Biochemist: Which surface of this Flavobacteriaceae toxin does the 83-residue minibinder cover?

The target, possibly one domain of the toxin, is: MGNYKLSSRATVDISDIYMYGINKFGVKLSKSYVLELHQNLNLLIKHKELWRPAFYIKNGLFKYSYKSHIIFFVEDEHFVFISRILHKTMDFRSHL

The starting binder is: DEEDFEVVLYRRDGGVVLVVRYRESGSERLLYMDPDGDMYEVPPDFEEEDLLRGPRVEASSEERVLKTVAKIYLMYLEEEEEQ

Backbone model:
């Protein structure tokens, strides 16, 4: 069991990343990408030194970069709350 | 827009339990995706062995997204077992 919760929007983000990857690159590469994404979700919750502030977007917001995507999250009592997982070329303010 | 939720996933009996908490109402929904990818409602007062007692879940847009993420999570767990 991971020490993180997914927001509804982050849940959609993960699904979209997987489905887009299947369409664009095929099942094998898309699977590999989302598996590594999950590995990095578990990594970031264990290693706060990897967190970068994104306070210019929203007070208390942190970010962590994995390849083409940026994971946006906040710290909640005993969990990390994953707010969004957005492609690095997106306008983050309009999505957060 | 649909009501915002938080979801936690964990492995159970070769499948995935999803605990969905709706942020405004505070209600909870428990779902189980078995190893074959079929998803079921889980009663709120279930015994551990009763994961498949609820009705099979029809795929609305919310349930499809949850099922996809549960499948990804299960693939992740299976890859770790093979290492």
């Amino acid at each position: 069991m991971g020490n993180y919760k997914l927001s509804s929007r982050a849940t959609v983000d993960i699904s979209d990343i997987y489905m887009y990857g299947i369409n664009k690159f095929g099942v094998k590469l898309s699977k590999s990408y989302v598996l590594e994404l999950h590995q990095n979700l578990n990594l970031l919750i264990k290693h706060k030194e990897l967190w970068r502030p994104a306070f210019y977007i929203k007070n208390g917001l942190f970010k962590y970069s994995y390849k083409s995507h940026i994971i946006f999250f906040v710290e909640d009592e005993h969990f990390v709350f994953i707010s969004r997982i957005l492609h690095k070329t997106m306008d983050f303010r309009s999505h957060l | 827009d649909e009501e915002d939720f938080e979801v936690v996933l964990y492995r159970r009996d070769g499948g995935v339990v999803l605990v969905v908490r709706y942020r405004e109402s505070g209600s909870e929904r428990l779902l189980y995706m078995d190893p074959d990818g079929d998803m079921y409602e889980v009663p709120p007062d279930f015994e551990e062995e009763d994961l498949l007692r609820g009705p099979r879940v029809e795929a609305s847009s919310e349930e499809r997204v949850l099922k996809t993420v549960a499948k990804i999570y299960l693939m992740y767990l299976e890859e770790e077992e093979e290492q």

Structural biologist: It covers a strand and the neighbouring helices. Binder Phe5 and Val7, in its first strand, pair backbones with target Ser8 and Leu6. The binder's second helix lies across the target's helices, from Thr11 and Val12 past Tyr18 to His38 and Asn42. All structures and binding outcomes here are computed, not measured.

Biochemist: What happens with the binder edits leucine 9 to methionine and valine 65 to arginine?

Structural biologist: Computed binding goes up, making this the parent, the design that further edits build on. Met9, like the leucine, only grazes the target. Arg65 keeps target Val12 but leaves Thr11, while binder Phe5 gains a hydrogen bond to target Ser8. The contacts don't reveal which edit helps.

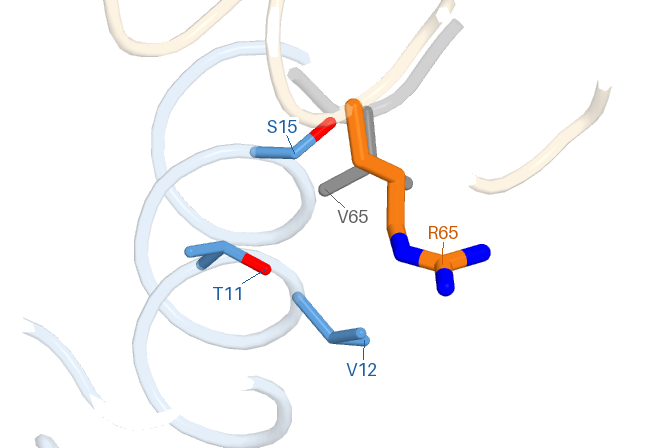
Valine 65 to arginine near target Thr11, Val12 and Ser15, with the old side chain gray, the new orange and target residues blue. Only one of the repeated predictions is pictured each time, with dashes for its possible hydrogen bonds; the discussion ignores those that don't recur across predictions.

Biochemist: What about aspartate 4 to phenylalanine, methionine 75 to glutamate and glutamate 79 to aspartate?

Structural biologist: The variant scores far below the parent and cannot be placed reliably. In the parent, Met75 rests on target Lys31, while Asp4 and Glu79 skim target Ser8 and Leu35. A charge at 75 may suit that partly nonpolar patch poorly, but this step doesn't isolate it.

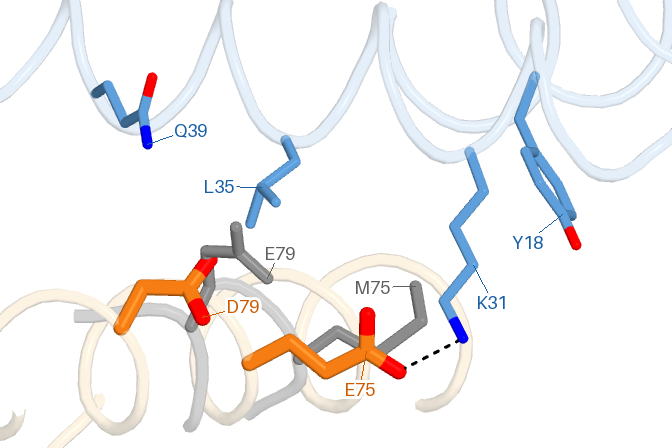
Methionine 75 to glutamate and glutamate 79 to aspartate, near target Lys31 and Leu35.

Biochemist: And glutamate 6 to tyrosine with valine 7 to aspartate, in the strand?

Structural biologist: Computed binding drops sharply. Before, Glu6 forms a salt bridge with target Lys5, and Val7 lies against target Leu6. Now the pose shifts: Tyr6 pairs with Leu6, and Asp7 takes over the bridge. The strand may slip to avoid burying a charge.

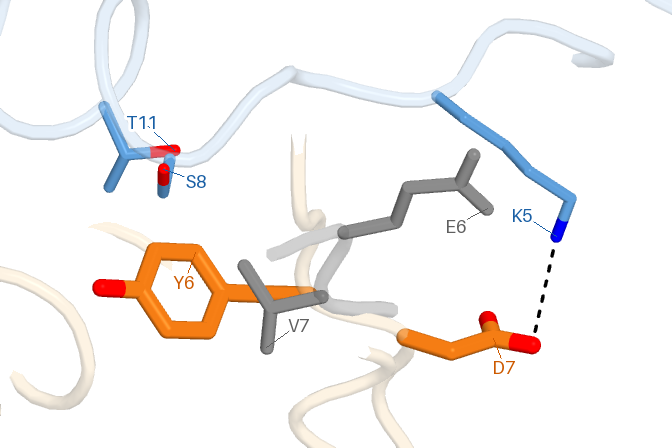
Glutamate 6 to tyrosine and valine 7 to aspartate near target Lys5, Ser8 and Thr11, with the old binder laid onto the new pose.

Biochemist: In the helix, what comes of isoleucine 72 to glutamate and tyrosine 73 to tryptophan?

Structural biologist: That design is predicted to bind much worse, with no dependable pose. Ile72 sits among target Tyr18, Val34 and His38, where a carboxylate is probably costly to bury. Tyr73 only brushes the target, though a larger ring could also interfere.

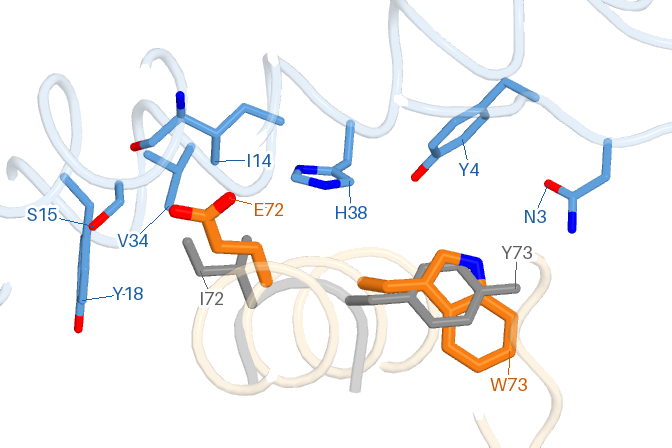
Isoleucine 72 to glutamate and tyrosine 73 to tryptophan, laid onto the parent's pose near target Tyr18, Val34 and His38.

Biochemist: How about valine 7 to tryptophan and tyrosine 10 to isoleucine?

Structural biologist: Computed binding falls steeply, and the binder's placement becomes uncertain. Tyr10 hardly reaches target Asn3 and Phe79, whereas Val7 fits against target Leu6, so tryptophan crowding the paired strands seems the likelier cause.

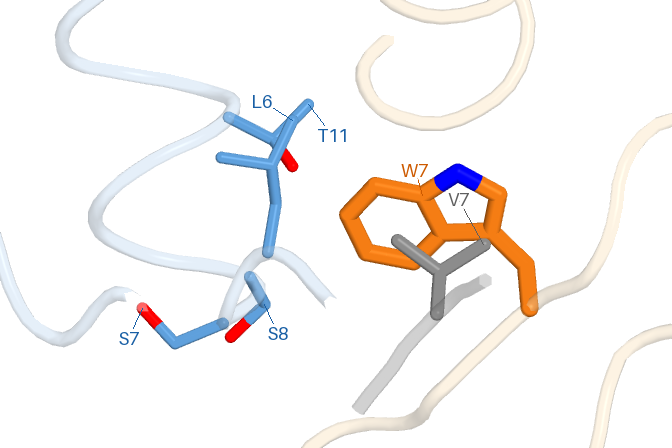
Valine 7 to tryptophan, near target Leu6, Ser8 and Thr11.

Biochemist: What do leucine 51 to alanine and isoleucine 72 to threonine do?

Structural biologist: The result is predicted to bind better and becomes the parent. Position 51, in the first helix, has no lasting target contact either way. Thr72 keeps isoleucine's contacts with target Tyr18 and Val34 and hydrogen-bonds to His38. A small, uncharged polar group may suit that histidine, although the two edits aren't separated.

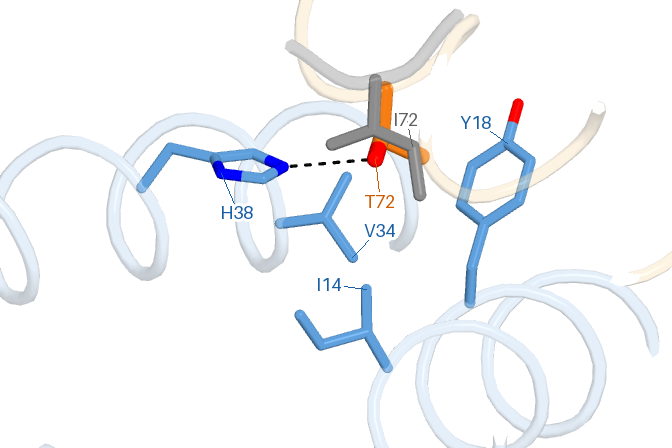
Isoleucine 72 to threonine, near target Tyr18, Val34 and His38.

Biochemist: And valine 7 to isoleucine with tyrosine 76 to glycine?

Structural biologist: This step scores far below the parent. Ile7 preserves the strand pairing and adds target Thr11. Tyr76 covers target Leu35, His38 and Gln39 and hydrogen-bonds to Asn42, but Gly76 offers only a backbone bond to Gln39. Losing the ring probably hurts, and glycine also tends to destabilize helices.

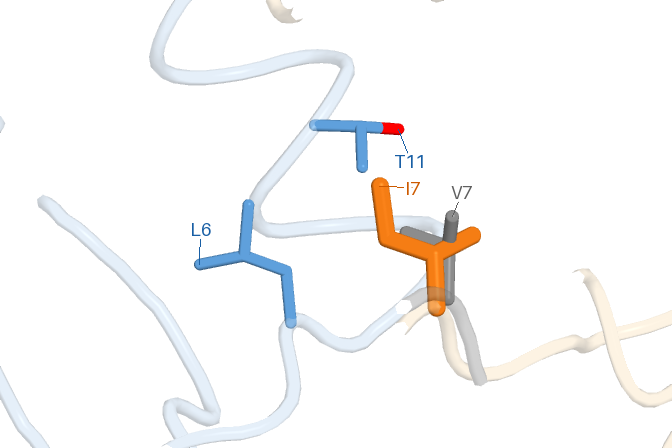
Valine 7 to isoleucine, near target Leu6 and Thr11.

Biochemist: What about serine 60 to threonine, threonine 72 to leucine and methionine 75 to alanine?

Structural biologist: Computed binding goes up, and all three pass into the parent. Leu72 gives up the bond to target His38, keeps Tyr18 and Val34, and reaches Lys31. Ala75 touches target Leu35 instead of Lys31, and loop position 60 stays off the interface. Leucine may fill room that methionine vacates, making the hydrogen bond dispensable.

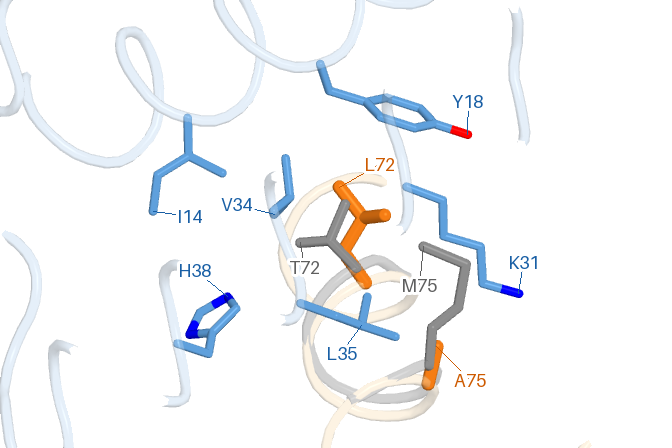
Threonine 72 to leucine and methionine 75 to alanine, near target Tyr18, Lys31, Val34 and Leu35.

Biochemist: How do phenylalanine 5 to leucine and arginine 65 to lysine fare?

Structural biologist: The variant is predicted to bind far more weakly. Leu5 still pairs with target Ser8 but loses Thr11, and binder Val7 stops packing against target Leu6. Lys65 retains target Val12 and Ser15 and adds a salt bridge to Asp16. That bridge apparently cannot offset the looser strand.

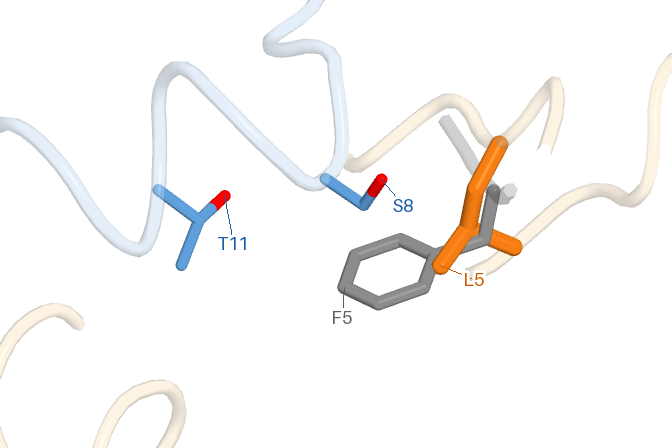
Phenylalanine 5 to leucine, near target Ser8 and Thr11.

Biochemist: And arginine 65 to threonine, tyrosine 76 to isoleucine and glutamate 80 to serine?

Structural biologist: Computed binding goes far down. Thr65 trades target Ser15 for Thr11, and Ser80 loses a faint contact with target Gln39. Ile76 holds target Leu35 and His38 but misses Gln39 and Asn42, which suggests that tyrosine's reach and hydroxyl matter.

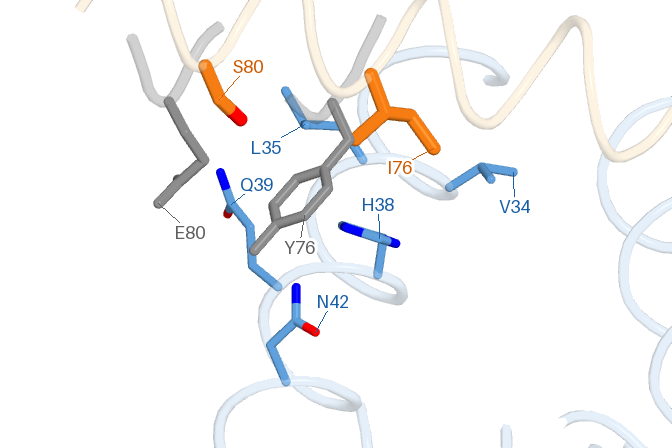
Tyrosine 76 to isoleucine and glutamate 80 to serine, near target Leu35, His38, Gln39 and Asn42.

Biochemist: What follows from valine 7 to threonine, leucine 72 to valine and tyrosine 73 to methionine?

Structural biologist: It scores far below the parent, and no trustworthy pose emerges. The old side chains meet target Leu6, the Tyr18 patch and His38, respectively. Added polarity, shorter reach and a missing ring could each contribute.

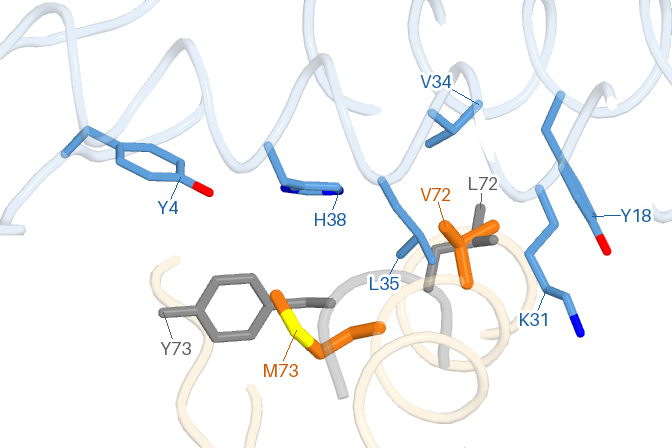
Leucine 72 to valine and tyrosine 73 to methionine, near target Tyr18, Val34 and His38.

Biochemist: What about tyrosine 10 to phenylalanine, arginine 65 to lysine and glutamate 80 to arginine?

Structural biologist: This one is predicted to bind worse. Positions 10 and 80 make only glancing contacts before and after. Lys65 again adds the bridge to target Asp16 while keeping Val12 and Ser15, so the contacts don't explain the loss.

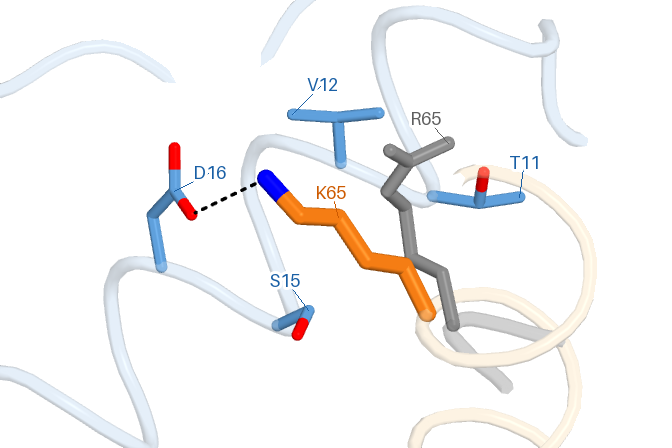
Arginine 65 to lysine, near target Val12, Ser15 and Asp16.

Biochemist: And valine 7 to serine with tyrosine 76 to isoleucine?

Structural biologist: Computed binding goes down a long way. Ser7 pairs with target Ser8 instead of Leu6, and of tyrosine's partners Ile76 keeps only target Leu35. Both the strand and the helix seem to lose their grip.

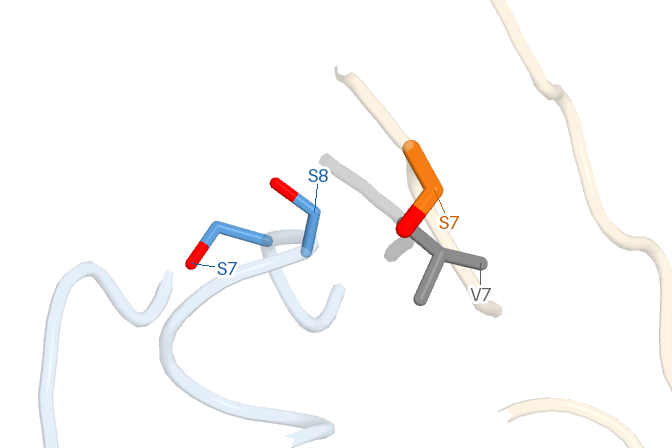
Valine 7 to serine near target Ser7 and Ser8, with the old binder laid onto the new pose.

Biochemist: How about valine 8 to serine, threonine 68 to serine and tyrosine 73 to lysine?

Structural biologist: The design is predicted to bind much worse, and its position is unresolved. In the parent, Val8 meets target Asn3 and Phe79, Thr68 meets target Tyr18, and Tyr73 meets target His38. Each edit plausibly weakens packing against a target ring.

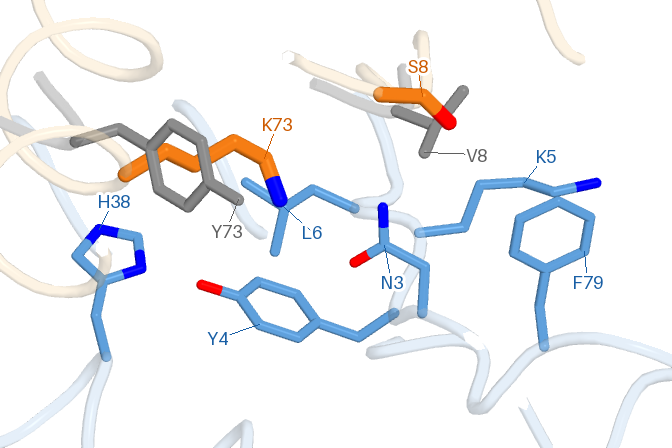
Valine 8 to serine and tyrosine 73 to lysine, laid onto the parent's pose near target Asn3, His38 and Phe79.

Biochemist: What do phenylalanine 5 to threonine and tyrosine 76 to histidine give?

Structural biologist: They send computed binding sharply down. His76 keeps all of tyrosine's partners, including the hydrogen bond to target Asn42. Thr5 keeps its backbone pairing but no longer covers target Ser8 and Thr11, pointing to the lost phenyl ring as the larger cost.

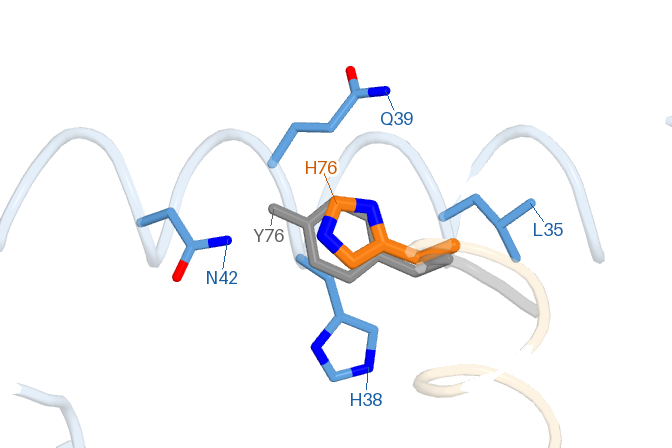
Tyrosine 76 to histidine, near target Leu35, His38, Gln39 and Asn42.

Biochemist: And if tyrosine 76 to histidine comes with valine 8 to phenylalanine?

Structural biologist: That scores below the parent. Phe8 still meets target Asn3 and Phe79, and His76 keeps its partners, but binder Met9 loses a backbone hydrogen bond to Asn3. Either edit could be responsible. The milder loss fits a cost from Thr5 in the previous step.

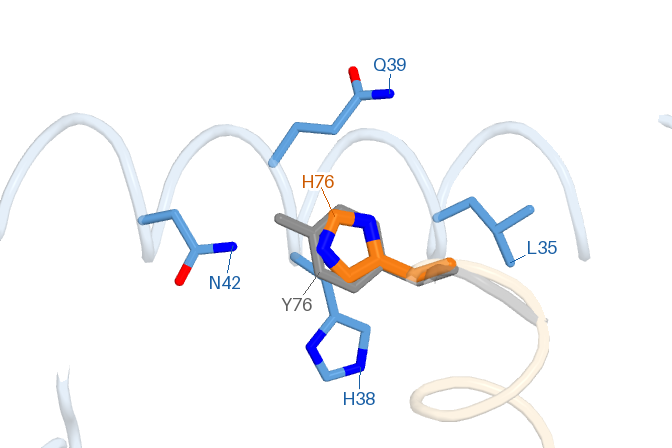
Tyrosine 76 to histidine, with target Leu35, His38, Gln39 and Asn42 alongside.

Biochemist: What about glutamate 6 to aspartate and glutamate 58 to proline?

Structural biologist: The variant is predicted to bind more weakly. Asp6 still lies against target Lys5 and Phe81 but loses the salt bridge to Lys5, probably because it is shorter. Loop position 58 has no stable target contact, though proline could affect the fold.

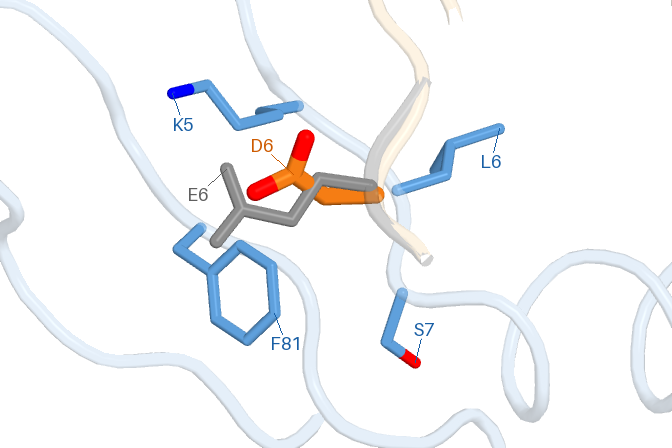
Glutamate 6 to aspartate, near target Lys5 and Phe81.

Biochemist: Which design comes out best overall?

Structural biologist: The parent from the eighth step, which is predicted to bind far better than the start, with a confidently modelled interface. It carries Met9, Ala51, Thr60, Arg65, Leu72 and Ala75.

Its sequence is: DEEDFEVVMYRRDGGVVLVVRYRESGSERLLYMDPDGDMYEVPPDFEEEDALRGPRVEATSEERRLKTVAKLYLAYLEEEEEQ

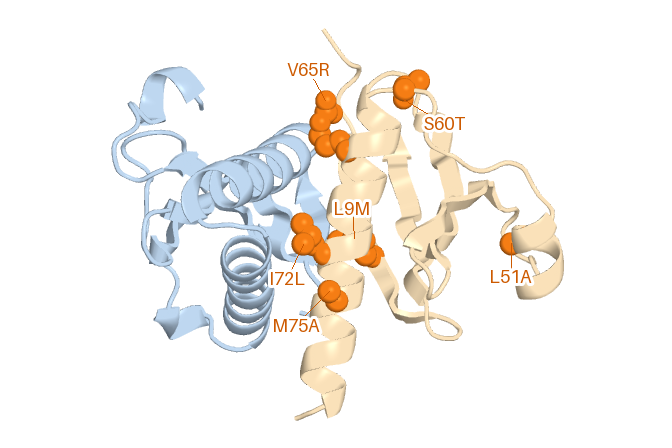
The final complex, with the target pale blue, the binder pale orange and side chains that differ from the start as orange spheres.

Biochemist: So what does this target want from a binder?

Structural biologist: The predictions favor a strand held in register: an aromatic Phe5 over target Ser8 and Thr11, a Glu6 long enough to bridge to target Lys5, and compact, nonpolar valines at 7 and 8 against target Leu6 and Phe79.

Along the helix, they favor Arg65 by target Val12 and Ser15, and an uncharged residue at 72 against target Tyr18 and Val34, best as leucine alongside Ala75. They also favor tyrosines at 73 and 76 around target His38, with Tyr76 reaching target Asn42.

They disfavor shrinking Phe5, replacing Val7 or either of those tyrosines, and placing a charge at 72. Because the edits always come in groups, each single-position preference remains an inference.